Biochemist: A tryptophan on one of the target's strands stands out, with several hydrophobic binder side chains gathered around it. The target is a WYL domain-containing protein from Gammaproteobacteria, possibly just one domain of it, and the design is a 92-residue minibinder.

Target: MSRTVSPYLMVYSHGSWYLAAVSEGVLKTFSLARIKFVSVQKEHFDYDPSVVAKIKEQDTIWFGQPIFNVTLEVSQDIAFYFERKALLPKQKIIEKRLDGSLVISSSAWSYNQIAPIVQYWIPNIRVISPSELDTYIRENLTSWIAQTSNEVESTAL

Starting design: QIPFLFLELDDDNEYFIPFKGRMIYDPEELKEFVEIYLRYRKSNSKEEAKELFMKELSERLGIKALSKKELKIFIIIMQAMLSEFFKEEEEQ

Here is the predicted structure of the unmutated complex.
Amino acid sequence: MSRTVSPYLMVYSHGSWYLAAVSEGVLKTFSLARIKFVSVQKEHFDYDPSVVAKIKEQDTIWFGQPIFNVTLEVSQDIAFYFERKALLPKQKIIEKRLDGSLVISSSAWSYNQIAPIVQYWIPNIRVISPSELDTYIRENLTSWIAQTSNEVESTAL
Amino acid sequence: QIPFLFLELDDDNEYFIPFKGRMIYDPEELKEFVEIYLRYRKSNSKEEAKELFMKELSERLGIKALSKKELKIFIIIMQAMLSEFFKEEEEQ
Repeated sequence: MSRTVSPYLMVYSHGSWYLAAVSEGVLKTFSLARIKFVSVQKEHFDYDPSVVAKIKEQDTIWFGQPIFNVTLEVSQDIAFYFERKALLPKQKIIEKRLDGSLVISSSAWSYNQIAPIVQYWIPNIRVISPSELDTYIRENLTSWIAQTSNEVESTAL
Repeated sequence: QIPFLFLELDDDNEYFIPFKGRMIYDPEELKEFVEIYLRYRKSNSKEEAKELFMKELSERLGIKALSKKELKIFIIIMQAMLSEFFKEEEEQ
């Protein structure tokens, strides 16, 4: 896969380095470990410092249009945390039920943007839709249980 | 002015990661790393300077060192984003 990009930031996260760069008008991150080759081009772009400033002021970078939508149910026990702050990409509270639970929508570019957040809050959160995300999370948990069945559960995420 | 980069990637997927709580380096913040690298280049070969730079970077940030591949790419990106600081090195 080849791309011509406008580099903006270097990012270190969870033991890995990434290049944050604009590709086809969308800010994306590229793992340095997954770059086979980089070549500097003669053409230059107009660096927009406001892009970086906005990122540093916000908790997340969600540029461009998300490619799928999810609907979640959050129990009353943790509803306050989601009302106080957006914890999910493009979070919207669709409904607050009489029992205090919330129905929340979120939009993302991959399951890897949503699934870790959902998994953090289990069992107080569940996926209403899409079923593919629900299956993805269930498979992650099943695999983790199978891998750790002979080990002490001392490791925390 | 910053040049475009041409990237060849292992796969056709890109990563999105939340930036909250991450170490983020724009070109101004990358100047410190460039200065460290160039300081080692004054008294060392290109390859020795890379090794010393990687060691100091790891110590300052409390992180695992870059692999040799990642270090090469990291330096190319620094050179592109801060090319004026590297022009004198090329003339040597």

Structural biologist: That is target Trp17. The binder lays two strands along target strands and rests a helix on the hydrophobic surface nearby. All structures and binding effects here come from computation rather than measurement.

Biochemist: What does Phe86Tyr do, in the binder's C-terminal helix?

Structural biologist: Phe86 has no consistent contact with the target, and the substitution is predicted to be neutral. Tyrosine has none either, so its hydroxyl probably finds nothing to engage. The starting design remains the current lead.

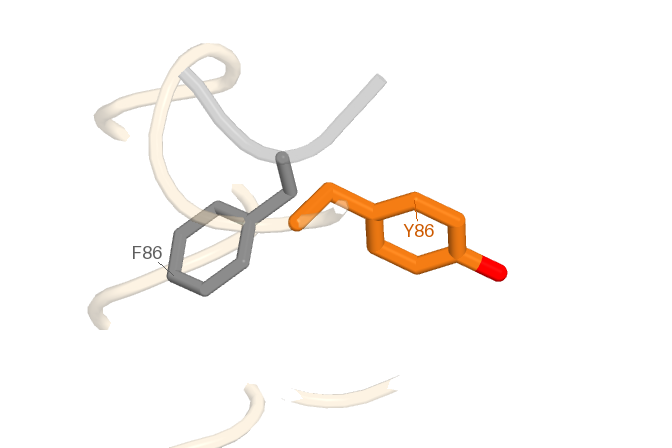
Phe86Tyr, with no target residue near enough to draw; close-ups show old side chains gray, new ones orange and target residues blue. The close-ups each come from a single predicted structure, whose polar contacts are dashed; only those that persist from model to model count as bonds in the text.

Biochemist: And Tyr15Pro+Met23Lys?

Structural biologist: Binder Tyr15, in a loop, touches target Tyr18, Ser31 and Arg34 and hydrogen-bonds to Thr29 and Arg34. Met23, in the binder's second strand, lies against target Tyr12 and pairs with its backbone. The combination is predicted to be beneficial and becomes the current lead. Pro15 touches target Tyr18 and keeps a backbone bond to Thr29, Lys23 preserves the pairing, and binder Phe33 now reaches target Trp17. Proline may stiffen the loop, but neither substitution can be credited alone.

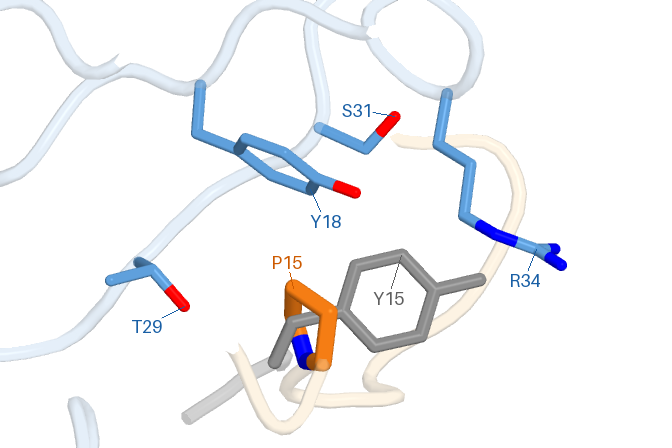
Tyr15Pro beside target Tyr18, Thr29, Ser31 and Arg34.

Biochemist: In the binder's first helix, Leu30 rests against target Met10. What about Leu30Ile?

Structural biologist: The prediction is deleterious, so leucine stays. Isoleucine still reaches target Met10, but binder Phe33 loses target Trp17. Branching close to the backbone suits helices less well and may disturb the neighboring packing.

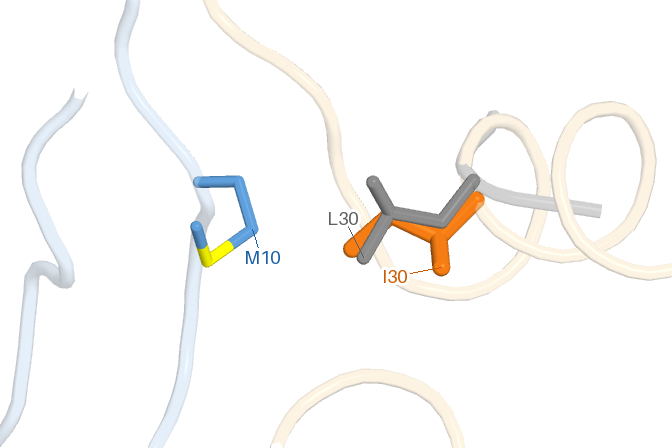
Leu30Ile next to target Met10.

Biochemist: How does Glu8Lys fare in the binder's first strand?

Structural biologist: Glu8 touches target Lys36 and Phe37 and bonds to both backbones. Reversing its charge is predicted to be neutral and is not kept. Lysine stops leaning on target Lys36 but retains the backbone bonds, which probably matter more than charge here.

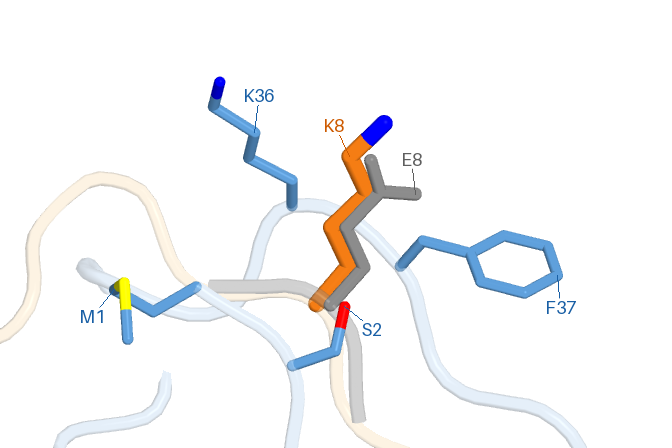
Glu8Lys with target Met1, Ser2, Lys36 and Phe37, the old binder overlaid on the new pose.

Biochemist: Binder Pro3, in the N-terminal loop, touches target Val40 and His44. What comes of Pro3Arg?

Structural biologist: It is predicted to be beneficial and joins the current lead. Arginine touches the same residues, while farther away binder Phe16 gains target Pro66 and binder Phe19 gains target Ile55 and Ile61. Removing proline's constraint might let the chain settle differently, but the local contacts do not explain the gain.

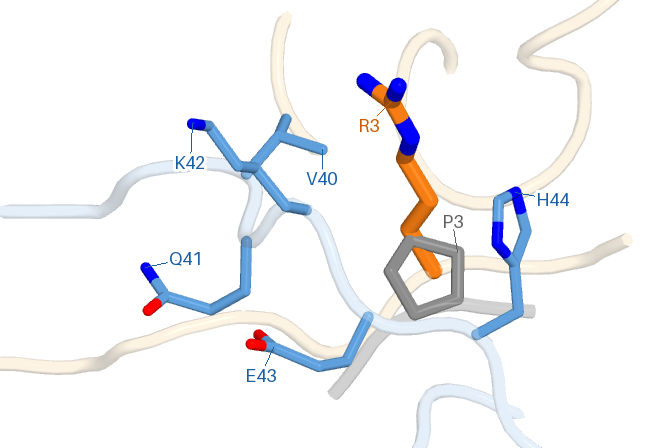
Pro3Arg beside target Val40 through His44, the old binder overlaid on the new pose.

Biochemist: And Met81Leu, in the binder's third helix?

Structural biologist: Met81 sits against target Pro7 and Tyr8. Leucine there is predicted to be strongly deleterious, and methionine stays. Both contacts survive, but binder Leu7 loses target Leu19, and binder Pro15 loses its bond to target Thr29. A branched side chain may fit less easily than flexible methionine, though the contacts hardly account for so large an effect.

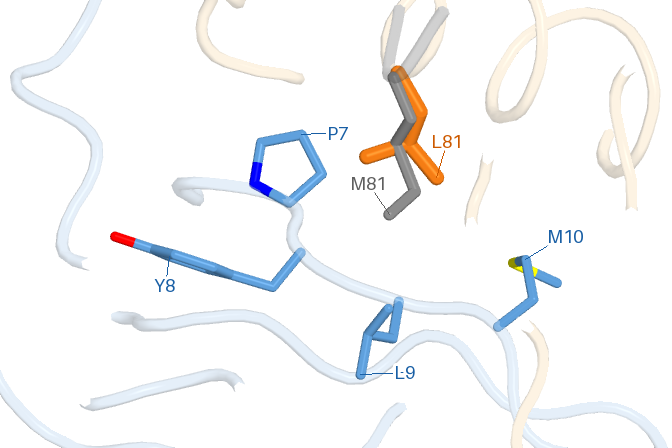
Met81Leu with target Pro7, Tyr8, Leu9 and Met10.

Biochemist: Binder Ile2, in the N-terminal loop, touches target Pro7, Phe45 and Tyr47 and bonds to the Phe45 backbone. Does Ile2Leu matter?

Structural biologist: A neutral effect is predicted, leaving the current lead unchanged. Leucine gives up target Pro7 but keeps both aromatic partners and the backbone bond, so either hydrophobic shape seems adequate.

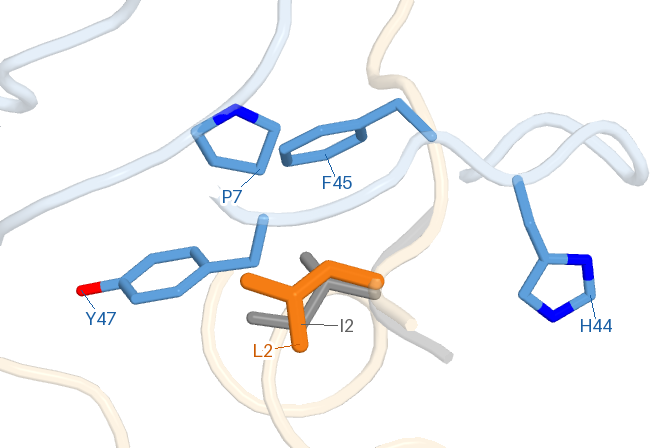
Ile2Leu among target Pro7, His44, Phe45 and Tyr47.

Biochemist: What about Phe6Tyr+Phe16Pro?

Structural biologist: Phe6, in the binder's first strand, touches target Ser2, Phe37 and Gln41 and pairs with the Ser39 backbone. Binder loop residue Phe16 meets target Trp62 and Pro66. Together the substitutions are predicted to be neutral, and neither is kept. Tyr6 reproduces the old contacts, whereas Pro16 has no lasting partner. The Phe16 contacts may be dispensable, unless the two effects cancel.

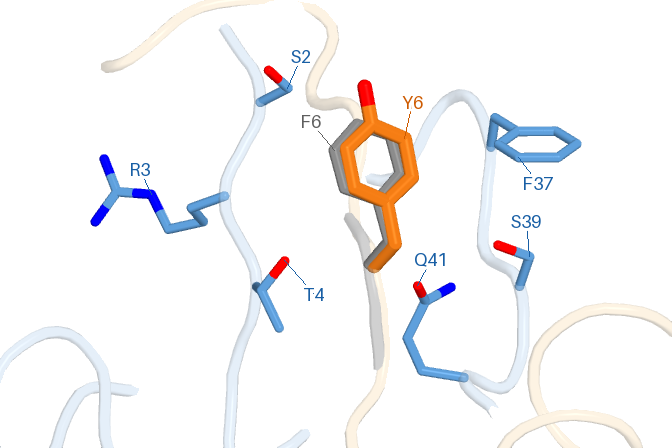
Phe6Tyr near target Ser2, Arg3, Thr4, Phe37, Ser39 and Gln41.

Biochemist: Binder Lys20, in the same loop as Phe16, forms a salt bridge with target Asp59. What happens with Lys20Tyr?

Structural biologist: This variant is predicted to be strongly deleterious and is dropped. No reliable bound arrangement emerges, so I cannot describe new contacts. Tyrosine cannot form that salt bridge, a plausible cause, although its bulk could also interfere.

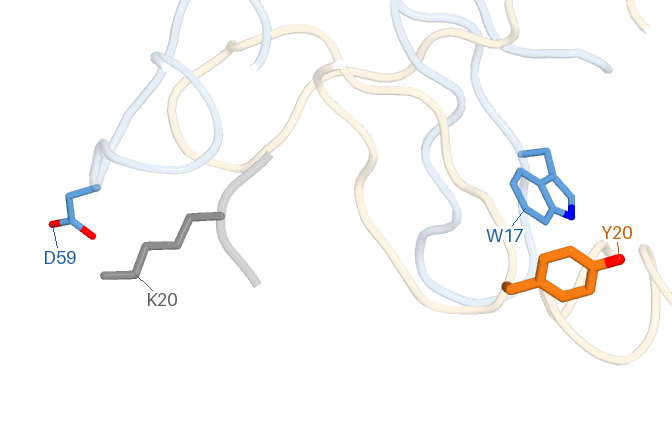
Lys20Tyr with target Trp17 and Asp59, the variant overlaid on the earlier design's pose.

Biochemist: And Leu7Lys+Pro27Gln?

Structural biologist: Leu7, in the binder's first strand, nestles among target Val5, Leu19, Phe30 and Val38 and pairs with the Arg3 backbone. Pro27, in the binder's first helix, touches target Tyr47. The pair is predicted to be deleterious and is left behind. Lys7 instead pairs with target Lys36 and touches Phe37, suggesting a slipped strand, while Gln27 only grazes target Tyr8 and Tyr47. A charge would suit that hydrophobic pocket poorly, but either substitution could contribute.

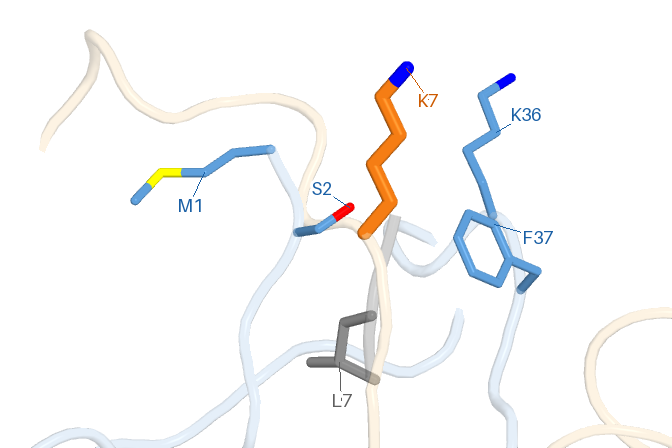
Leu7Lys with target Met1, Ser2, Lys36 and Phe37, the old binder overlaid on the new pose.

Biochemist: What is the prediction for Leu5Ser+Phe16Pro?

Structural biologist: Leu5, in the binder's first strand, pairs with the backbone of target Val5 and touches Pro7, Val38 and Val40. Binder Phe16 again starts against target Trp62 and Pro66. The predicted effect is deleterious, so the current lead stands. The binder shifts, Ser5 merely brushes the target, and Pro16 meets target Phe63. Since Phe16Pro was tolerated alongside Phe6Tyr, losing leucine's hydrophobic anchor is the likelier cause, though it is not isolated.

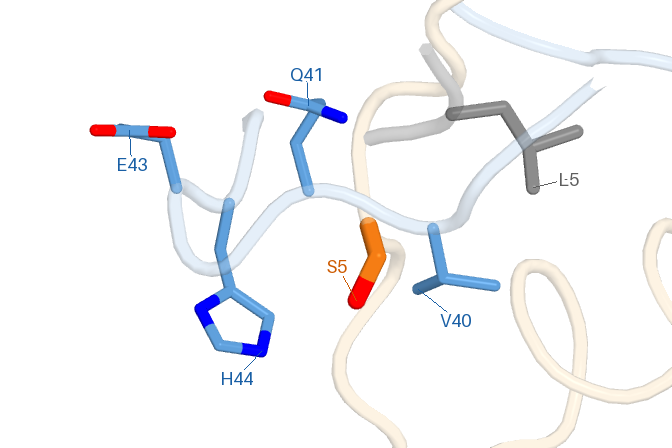
Leu5Ser near target Val40, Gln41, Glu43 and His44, the old binder overlaid on the new pose.

Biochemist: Ala65, in a binder loop, has no regular target partner. Does Ala65Asn change anything?

Structural biologist: It is predicted to be neutral and is not carried forward. Asparagine only skims target Gly15, probably too little contact to matter.

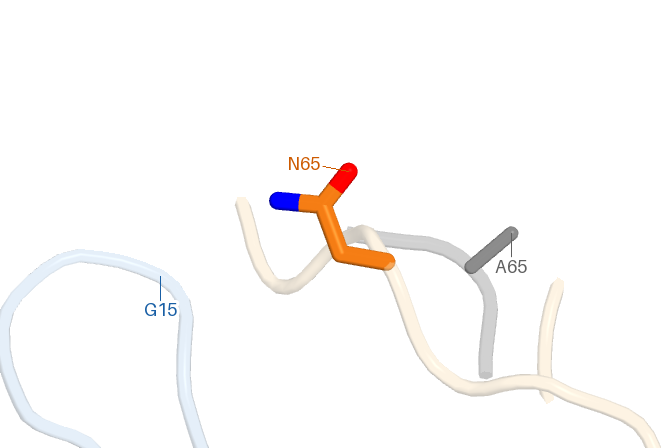
Ala65Asn near target Gly15.

Biochemist: How about Pro15Asn+Arg22Lys, both in the binder's long loop?

Structural biologist: Pro15 now touches target Arg34 and bonds through its backbone to Thr29. Binder Arg22 contacts target Val11 and hydrogen-bonds to Ser13. This pair also comes out neutral in the prediction, and neither is adopted. Asn15 keeps the bond to target Thr29, while Lys22 makes only glancing contacts. Binder Asn13 gains target Phe30 and Ser31, perhaps compensating. Proline therefore seems inessential at binder position 15.

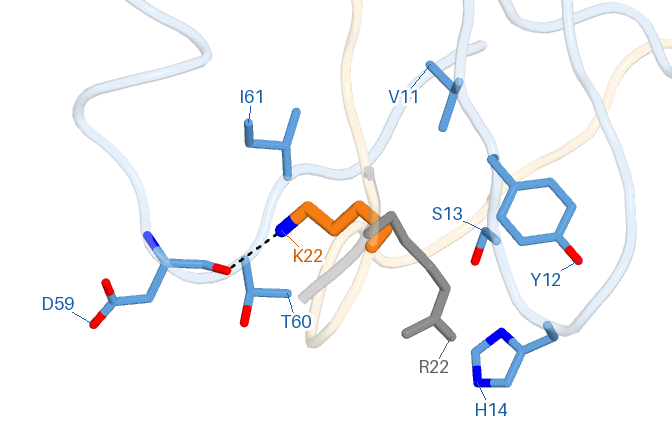
Arg22Lys with target Val11, Tyr12, Ser13, His14, Asp59, Thr60 and Ile61.

Biochemist: And Phe4Pro+Phe6Tyr?

Structural biologist: Phe4, just before the binder's first strand, touches target Thr4, Ser6, Gln41 and Glu43 through Phe45, with backbone bonds to Gln41 and Glu43. Binder Phe6 lies against target Ser2, Phe37 and Gln41. The variant is predicted to be neutral and does not replace the current lead. Tyr6 again keeps those contacts. Pro4, lacking an amide hydrogen, retains the bond to target Gln41 but loses that to Glu43, along with some packing. This end of the strand appears forgiving.

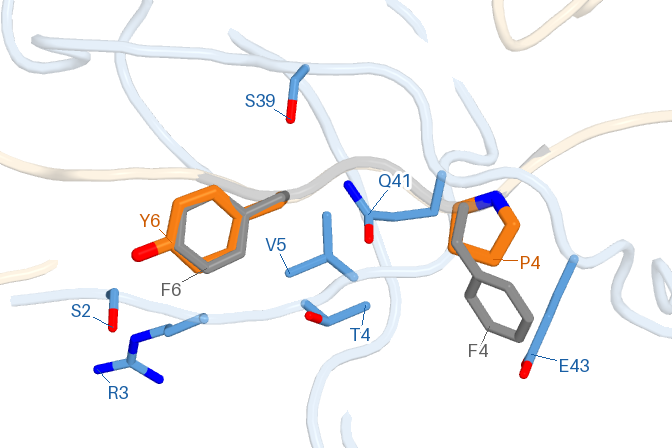
Phe4Pro+Phe6Tyr with target Ser2 through Val5, Ser39, Gln41 and Glu43.

Biochemist: What does Leu7Gly+Lys23Arg do?

Structural biologist: Binder Leu7 fills the pocket of target Val5, Leu19, Phe30 and Val38, and binder Lys23 lies along target Tyr12, paired with its backbone. The combination is predicted to be strongly deleterious and is discarded. The complex cannot be modelled with confidence. Glycine would empty the pocket and loosen the strand, which fits the earlier variant containing Leu7Lys, but a role for Lys23Arg cannot be excluded.

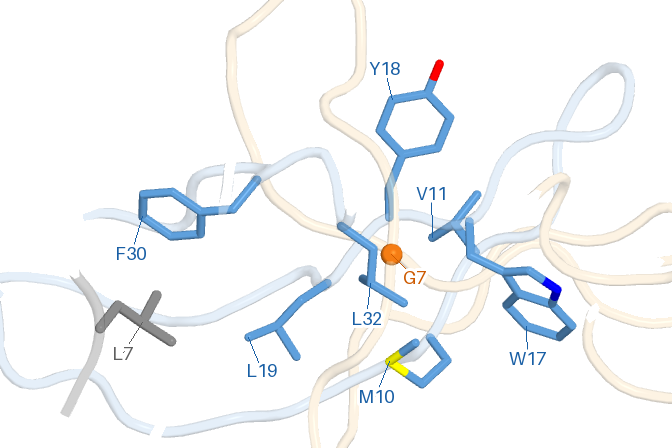
Leu7Gly with target Met10, Val11, Trp17, Tyr18, Leu19, Phe30 and Leu32, the variant overlaid on the earlier design's pose.

Biochemist: Which design is best overall?

Structural biologist: The one carrying Pro3Arg+Tyr15Pro+Met23Lys. It is predicted to be far better than the start, with a confidently modelled interface.

Final design: QIRFLFLELDDDNEPFIPFKGRKIYDPEELKEFVEIYLRYRKSNSKEEAKELFMKELSERLGIKALSKKELKIFIIIMQAMLSEFFKEEEEQ

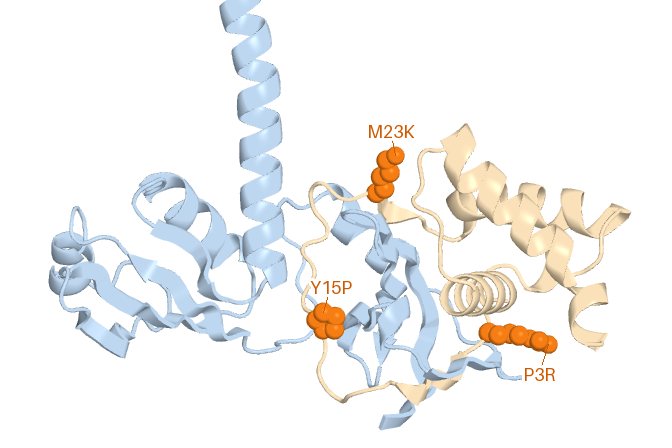
The final complex, target pale blue and binder pale orange, with side chains that differ from the start as orange spheres.

Biochemist: So what does this target want from a binder?

Structural biologist: The predictions favor backbone pairing supported by well-fitted hydrophobic side chains. Binder residues 5 to 9 run between the target's N-terminal strand and its residues 36 to 39, while binder residues 23 and 25 pair with target Tyr12 and Met10. Binder Leu5 and Leu7 appear to anchor the first strand, although both were changed only alongside other substitutions.

They also favor binder Leu30 against target Met10, binder Met81 against target Pro7 and Tyr8, and positively charged binder Lys20 opposite target Asp59. Arginine is preferred to proline at binder position 3. Binder Tyr25, Phe33, Ile63, Leu66 and Phe74 cover target Trp17, but no variant tests them. Binder positions 2, 8, 65 and 86 tolerate the substitutions tried, as do 4 and 6 together.

The predictions argue against small or charged residues at the leucine anchors, against giving up the salt bridge to target Asp59, and against assuming that one hydrophobic side chain can replace another where the binder's helices meet the target.